# A nanobody interface with a Clostridium intestinale sigma factor

## The starting interface

The starting design was a 115-residue nanobody (VHH), modelled against a largely helical surface of a sigma factor from Clostridium intestinale. All structures and effects on binding described here were predicted by computation, not measured.

Target sequence, possibly a single domain of the protein: MVNEINEKEIIEGILKGDKERLDELISLYGKLVYYVANSILTESHEKRYLDECYDDVFISLWFNMDCFDDKKGSLKSWIVSITKYKAIDIKRKISNHNKIKEALNKIP

Starting nanobody sequence: QVQLQESGGGLVQAGGSLRLSCAASGSVSSNSFMTWYRQAPGKQREWVATMLDESDIFYASSVEGRFTLSRDNAKNTVYLQMNSLKPEDTAVYYCNLDDNGNSYWGQGTQVTVSS

Predicted structure:
Amino acid sequence: MVNEINEKEIIEGILKGDKERLDELISLYGKLVYYVANSILTESHEKRYLDECYDDVFISLWFNMDCFDDKKGSLKSWIVSITKYKAIDIKRKISNHNKIKEALNKIP
Amino acid sequence: QVQLQESGGGLVQAGGSLRLSCAASGSVSSNSFMTWYRQAPGKQREWVATMLDESDIFYASSVEGRFTLSRDNAKNTVYLQMNSLKPEDTAVYYCNLDDNGNSYWGQGTQVTVSS
Repeated sequence: MVNEINEKEIIEGILKGDKERLDELISLYGKLVYYVANSILTESHEKRYLDECYDDVFISLWFNMDCFDDKKGSLKSWIVSITKYKAIDIKRKISNHNKIKEALNKIP
Repeated sequence: QVQLQESGGGLVQAGGSLRLSCAASGSVSSNSFMTWYRQAPGKQREWVATMLDESDIFYASSVEGRFTLSRDNAKNTVYLQMNSLKPEDTAVYYCNLDDNGNSYWGQGTQVTVSS
């Protein structure tokens, strides 16, 4: 009974623009997304970007659900992969910003 | 529903090791994942590690390199191997199963690390 939520129905609903189905996806995987991002954004100055990473993952799922292929893996695994990519991208943006800031501080 | 039972806690000296177990019984879906939390007195519950499967295991930075998750599929049991224990690892350790958005908790097991 408790495990009768159909992932196919969630995917189909998201593709049709049904925001309630996105809320269901967040209930299923929100904690997982947060912990994956937290395992990558490990530095104290990175932690303030955890909420951004979380939001970016679900925004990406909303707009790109048509890219999911259940023959290549589970929805859970795909969400984990997206989370890893988003967290790494945030790390790169932080690093680049700090380098630009250091370069600017050295200009007389 | 799902029932979780932790075991393996105890008193150990700093630098020592313990292995915690979390045995699951009942009907668990393929969308489940297991998480260990800990809670020291007067502090908020802290995420320790999460296991999706054998390939996707995630650790808090405070325990990475010292703690290892594994599982025994035949016993439906997840293990937390805790090495190089420090006094700050002292807490009640809880296992949690998230199964299709439903959260199940064990009763917790006390780990005490003395200096």

Residues are numbered sequentially along each chain, without an antibody numbering scheme.

In the binder's CDR1, S30 and S32 made backbone hydrogen bonds with target K76, N31 hydrogen-bonded to target E7, and F33 rested on target L32. In CDR2, L52 and F58 covered a partly hydrophobic patch around target V80, and D56 paired with target K84. In CDR3, D98 formed a salt bridge with target K31, and N100 lay against target N3. The framework also took part, with Y37 and W47 meeting target Y35 and S61 touching target T42.

Each step made one swap in the running best, which at first was the starting design.

## CDR2 and the loops facing the target's N terminus

Step 1, F58I, replaced the CDR2 ring that lay against target V36, S39, V80 and K84. Predicted binding was much weaker, and the variant could not be placed reliably on the target. Isoleucine is also hydrophobic, but its shorter, branched shape probably could not span the surface that the flat ring had covered.

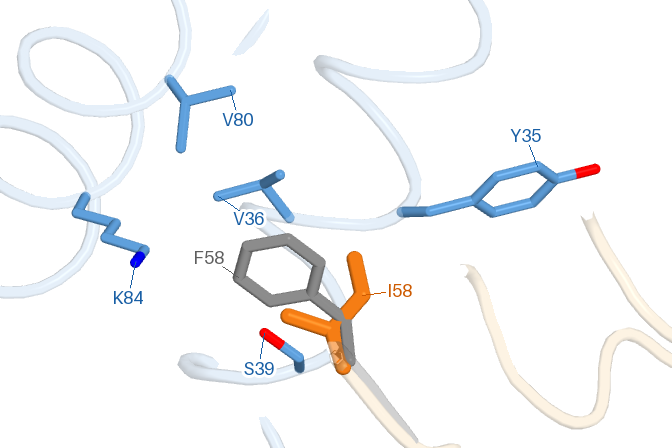
The F58I swap, with the old side chain in gray, the new one in orange, and target Y35, V36, S39, V80 and K84 in blue. Each close-up shows one of several predicted models, with close polar atoms joined by dashes; some don't hold up in repeat predictions, and the text doesn't count them.

In step 2, G101P changed a CDR3 glycine that only grazed target L28. This weakened predicted binding greatly and left no trustworthy model of the complex. Proline restricts the backbone and lacks an amide hydrogen, so it may have prevented a loop shape that glycine allowed.

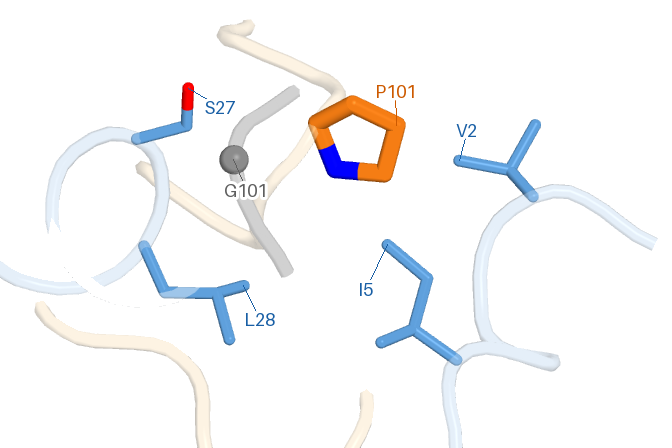
G101P, overlaid on the earlier design's pose, near target V2, I5, S27 and L28.

Step 3 made S29Q in CDR1, where the serine had marginal contact with target N3. The result was far weaker predicted binding, with no dependable placement. So slight an original contact does not explain the loss, although a small residue may have suited the loop's conformation.

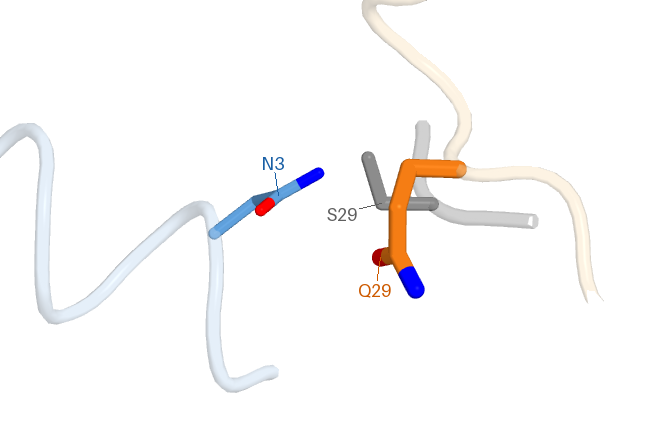
S29Q beside target N3.

N100Q, in step 4, lengthened the CDR3 side chain resting on target N3. Predicted binding fell sharply, and the new contacts could not be established. Glutamine keeps the amide but carries it one carbon farther out, which suggested that geometry mattered here as well as polarity.

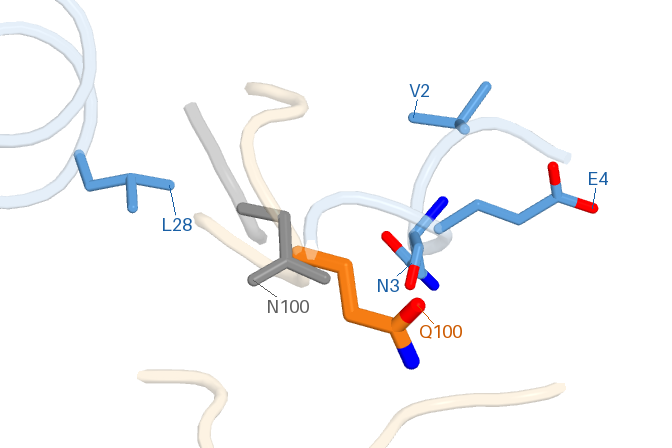
N100Q, superimposed on the earlier design's pose, with target V2, N3, E4 and L28.

Step 5 introduced N31L at the CDR1 position that hydrogen-bonded to target E7. The variant was predicted to bind much more weakly, and its orientation was uncertain. A leucine side chain cannot donate a hydrogen bond, so it probably left the target's carboxylate facing a nonpolar neighbour.

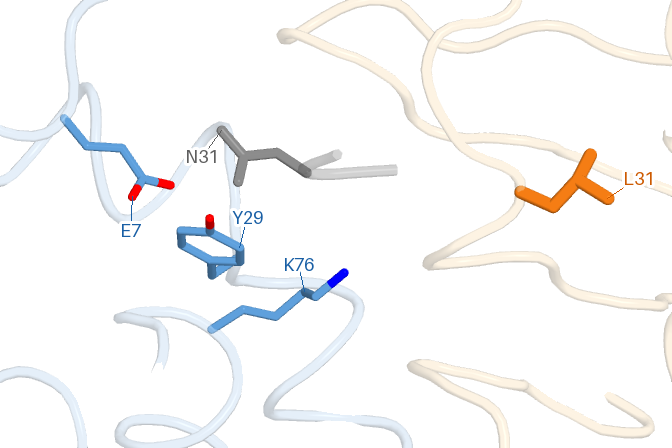
N31L, laid onto the earlier design's pose, near target E7, Y29 and K76.

In step 6, D99W put tryptophan in place of a CDR3 aspartate that just brushed target N3. Much weaker predicted binding followed, without a credible bound arrangement. The contacts offered little explanation, though either the added bulk or the lost charge could have disturbed the loop.

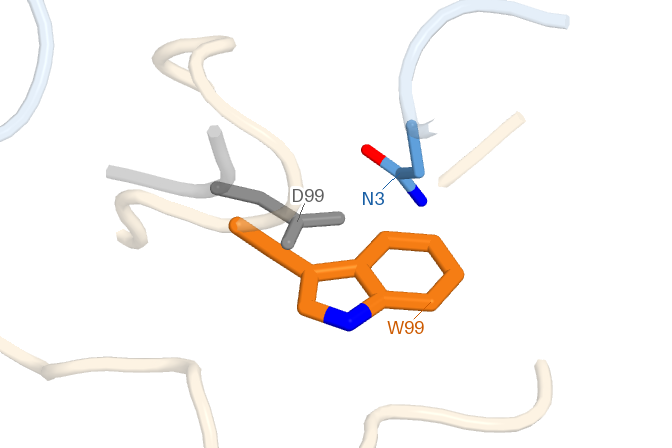
D99W, overlaid on the earlier design's pose, beside target N3.

Step 7, D56Y, exchanged the CDR2 aspartate that formed a salt bridge with target K84. Predicted binding was far weaker, and the complex was poorly defined. Tyrosine is neutral and large, so loss of the charge pair was a plausible cause, perhaps compounded by crowding.

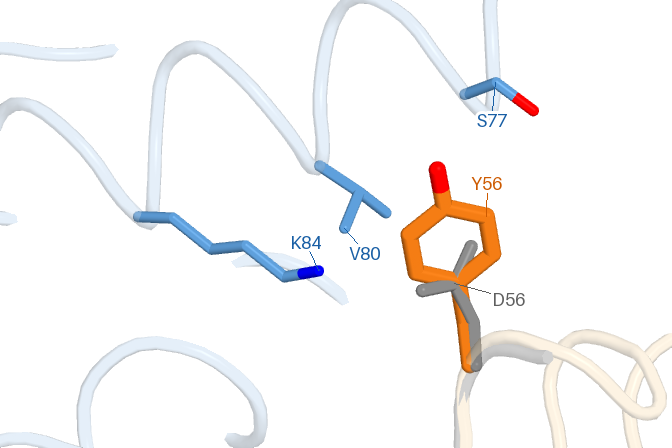
D56Y, set on the earlier design's pose, with target S77, V80 and K84.

Step 8 returned to the CDR1 hydrogen bond with target E7, this time through N31D. The swap greatly weakened predicted binding and gave no reliable structure. Aspartate is close to asparagine in shape but, like leucine, has no side-chain donor. Its negative charge may also have repelled target E7.

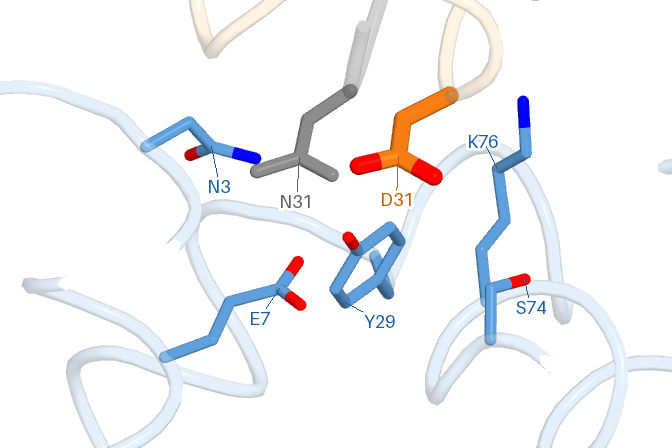
N31D among target N3, E7, Y29, S74 and K76.

With N100T, step 9 replaced the CDR3 asparagine lying against target N3 by another small polar residue. Binding was predicted to be much weaker, and the binder's position was unresolved. Threonine branches close to the backbone and may have reproduced neither the reach of asparagine nor its preferred loop geometry.

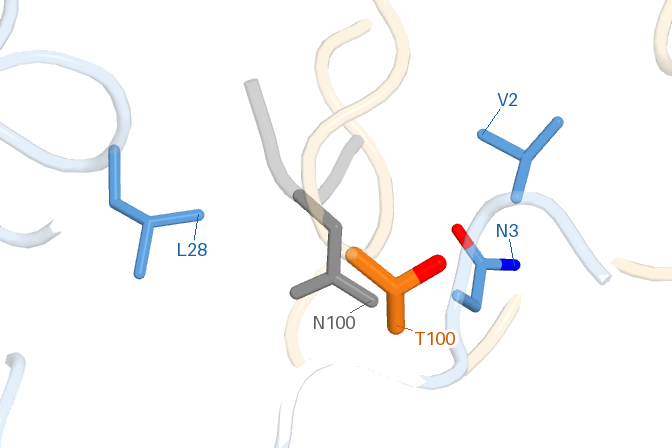
N100T, superimposed on the earlier design's pose, near target V2, N3 and L28.

Step 10 tried N100P at the same contact with target N3. Predicted binding again dropped steeply, with no convincing fit to the target. Proline removed the side-chain amide and constrained the backbone, and either change could have been responsible.

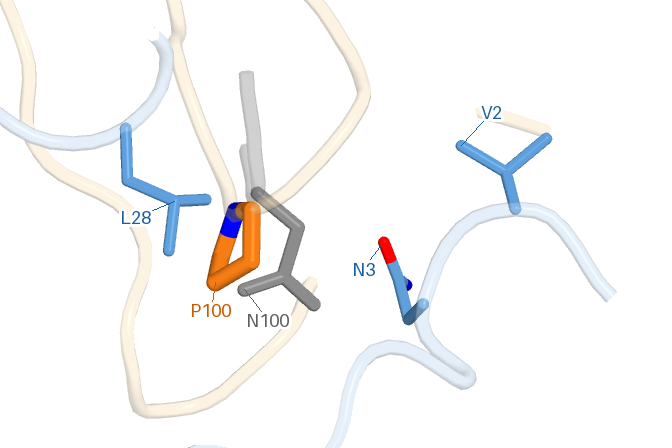
N100P, laid onto the earlier design's pose, with target V2, N3 and L28.

In step 11, F58N placed a small amide where the CDR2 ring met target V36, S39, V80 and K84. Predicted binding became far weaker, and no contacts could be assigned with confidence. Together with F58I, this suggested that the patch favored a broad aromatic surface over a smaller side chain, whether polar or hydrophobic.

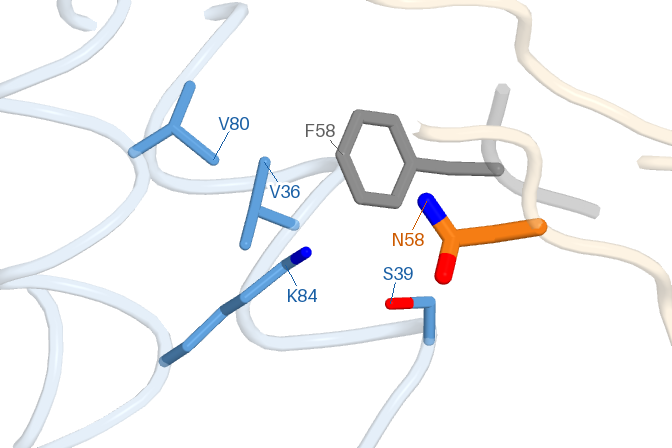
F58N facing target V36, S39, V80 and K84.

Step 12, N100F, brought an aromatic ring to the CDR3 position touching target N3. It produced much weaker predicted binding and an uncertain placement. Glutamine, threonine, proline and phenylalanine had now fared alike despite their different chemistry. Asparagine readily adopts unusual turn conformations, so its role may have been to shape the loop. The starting design was still the running best.

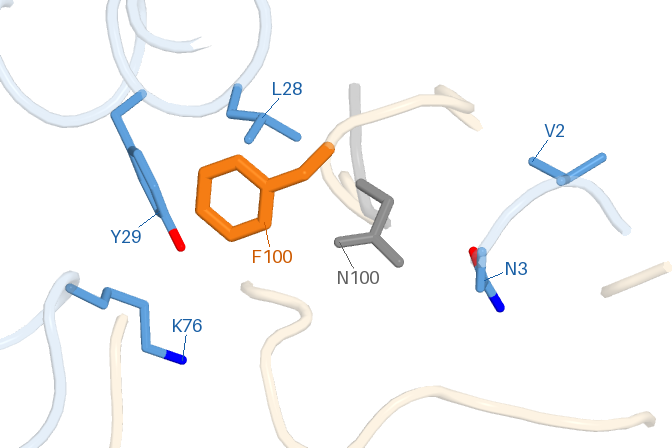
N100F, overlaid on the earlier design's pose, near target N3, L28, Y29 and K76.

Step 13 made D56E, adding one carbon to the CDR2 acid paired with target K84. Predicted binding was stronger, and the variant became the running best. E56 kept the same salt bridge, so no new partner accounted for the gain. The longer, more flexible side chain may have met the lysine at a more comfortable distance or angle.

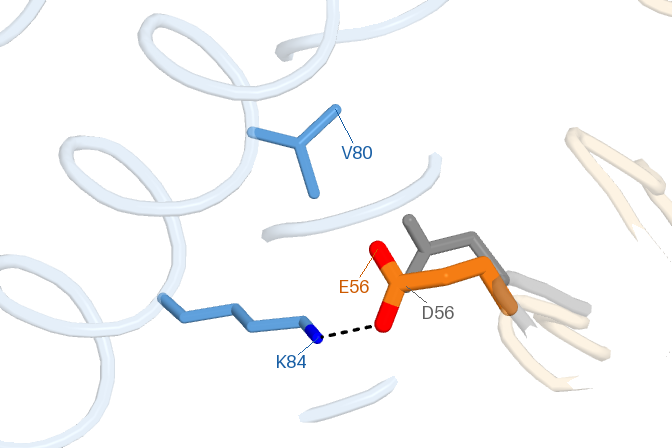
D56E beside target V80 and K84.

In step 14, G101Y was added to the D56E design, at the CDR3 glycine that scarcely reached target L28. Predicted binding was much weaker than for the running best, and the bound arrangement was unreliable. Since proline had also been costly, this position probably needed the small size or backbone freedom of glycine.

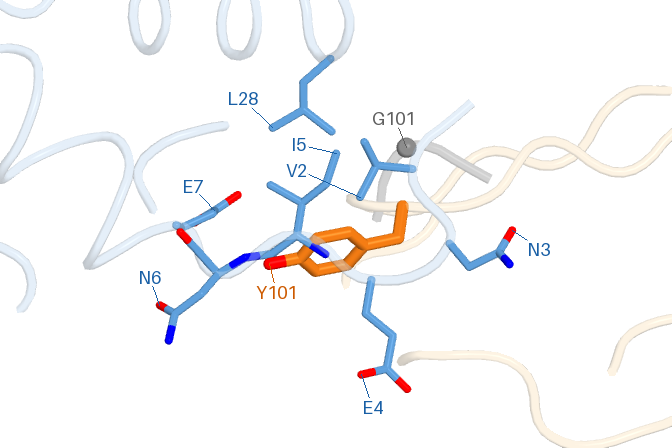
G101Y, set on the earlier design's pose, with target V2 through E7 and L28.

## CDR1 and CDR2 over the target's central helices

Step 15, F33Y, added a hydroxyl to the CDR1 ring resting on target L32. The swap strengthened predicted binding and was carried forward with D56E. Y33 stayed against target L32, while a backbone hydrogen bond with target K76 moved from binder S30 to binder N31. Tyrosine preserved the aromatic contact and offered a polar tip, which may have helped CDR1 settle differently.

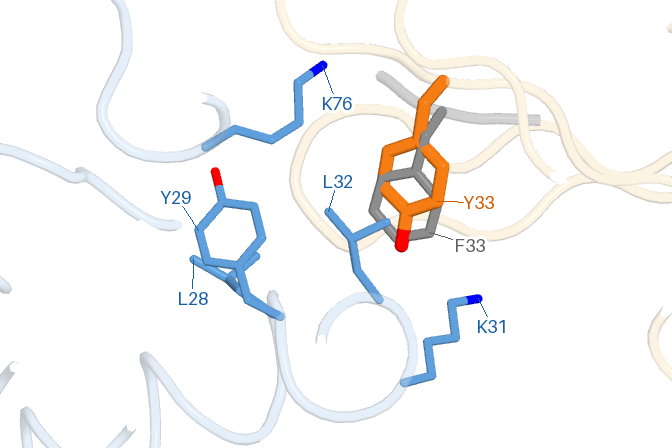
F33Y among target L28, Y29, K31, L32 and K76.

In step 16, Y59L altered a CDR2 residue in only glancing contact with target S39. Predicted binding was essentially unchanged, and the running best kept its tyrosine. Leucine made the same marginal contact, suggesting that this side chain contributed little to the interface, unlike the neighbouring binder residue F58.

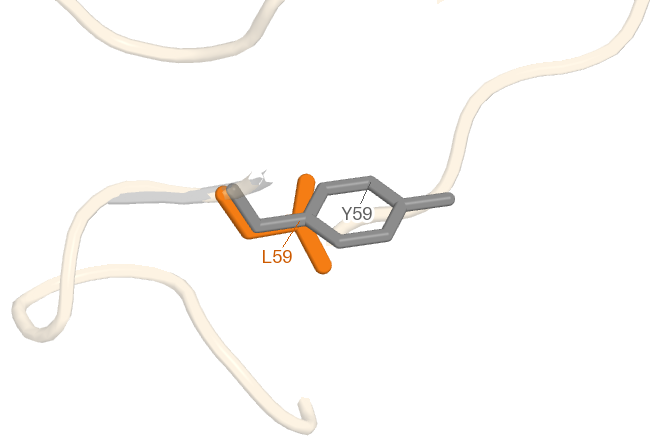
Y59L, with no target residue near enough to be drawn.

Step 17 made E56N at the CDR2 salt bridge with target K84. The variant had weaker predicted binding, so glutamate was retained. N56 still reached the lysine, but through a hydrogen bond from a neutral side chain. Both neutral residues tried here fared worse than the acids they replaced, which pointed to a preference for negative charge.

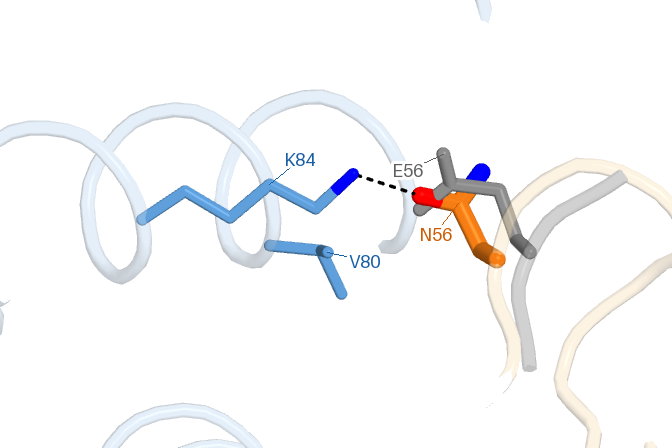
E56N next to target V80 and K84.

In step 18, L52A shortened the CDR2 side chain that lay against target L32, K76 and V80. Predicted binding grew stronger, and the swap was kept. A52 still touched target L32 and made a backbone hydrogen bond with target K76, although the packing against target K76 and V80 was gone. Binder S30 regained its backbone hydrogen bond with target K76, and binder N96 gained a hydrogen bond to target K31. Binder N31 lost its hydrogen bonds with target Y29 and K76. The smaller side chain may have let the loops reseat in a way that outweighed the lost hydrophobic contact.

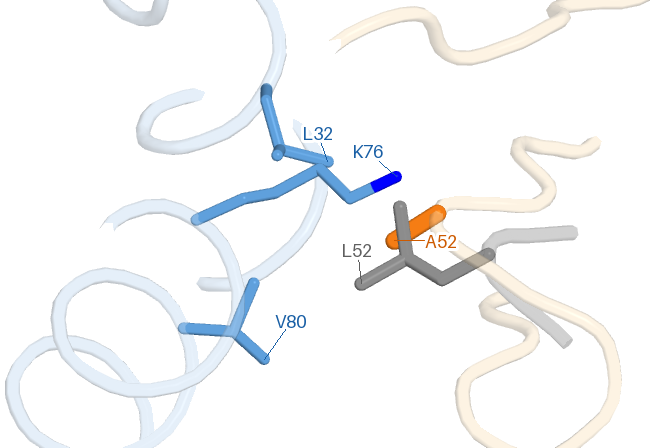
L52A with target L32, K76 and V80.

## The interface as a whole

The best design overall was F33Y+L52A+D56E. Its predicted binding was much stronger than that of the starting design, and its interface was modelled with confidence.

Final nanobody sequence: QVQLQESGGGLVQAGGSLRLSCAASGSVSSNSYMTWYRQAPGKQREWVATMADESEIFYASSVEGRFTLSRDNAKNTVYLQMNSLKPEDTAVYYCNLDDNGNSYWGQGTQVTVSS

In this complex, binder Y33 lay against target K31 and L32 and hydrogen-bonded to the backbone of target L28 and L32, consistent with a role for the added hydroxyl. Binder N31 kept its hydrogen bond to target E7 and rested on target Y29. Binder N100 was no longer among the main contacts.

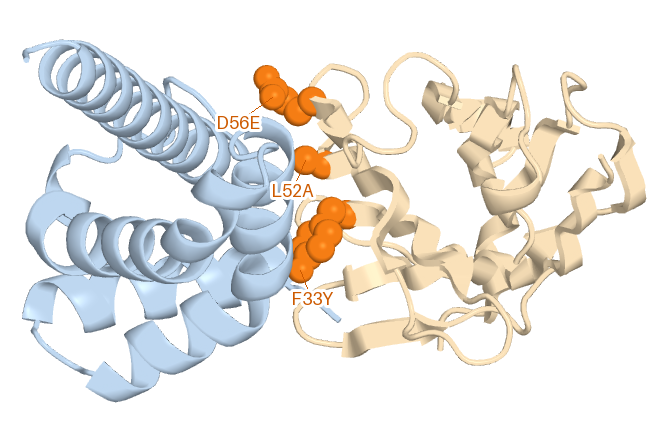
The whole final complex, with the target in pale blue, the binder in pale orange, and side chains that differ from the start as orange spheres.

For this target, the predictions favored aromatic rings on the exposed hydrophobic parts of the helices: phenylalanine at binder position 58, over target V36 and V80, and tyrosine at position 33, over target L32. Nearby, at binder position 52, alanine was preferred to leucine. The target's charged residues were best met by complementary groups, with an acid at binder position 56, preferably glutamate, for target K84, and the hydrogen-bond donor asparagine at position 31 for target E7.

Other binder contacts were present in both the starting and final models but were never varied, so their importance remained untested. These included Y37 and W47 around target Y35, S61 on target T42, D98 with target K31, and the backbone hydrogen bonds of S30 and S32 with target K76.

On the binder, the predictions argued against removing the ring at 58, neutralizing 56, or placing a hydrophobic or acidic residue at 31. They also favored keeping S29, D99, N100 and G101, where every swap tried was very costly despite limited contact with the target. Of the lightly touching binder positions tested, only 59 accepted a swap with predicted binding intact.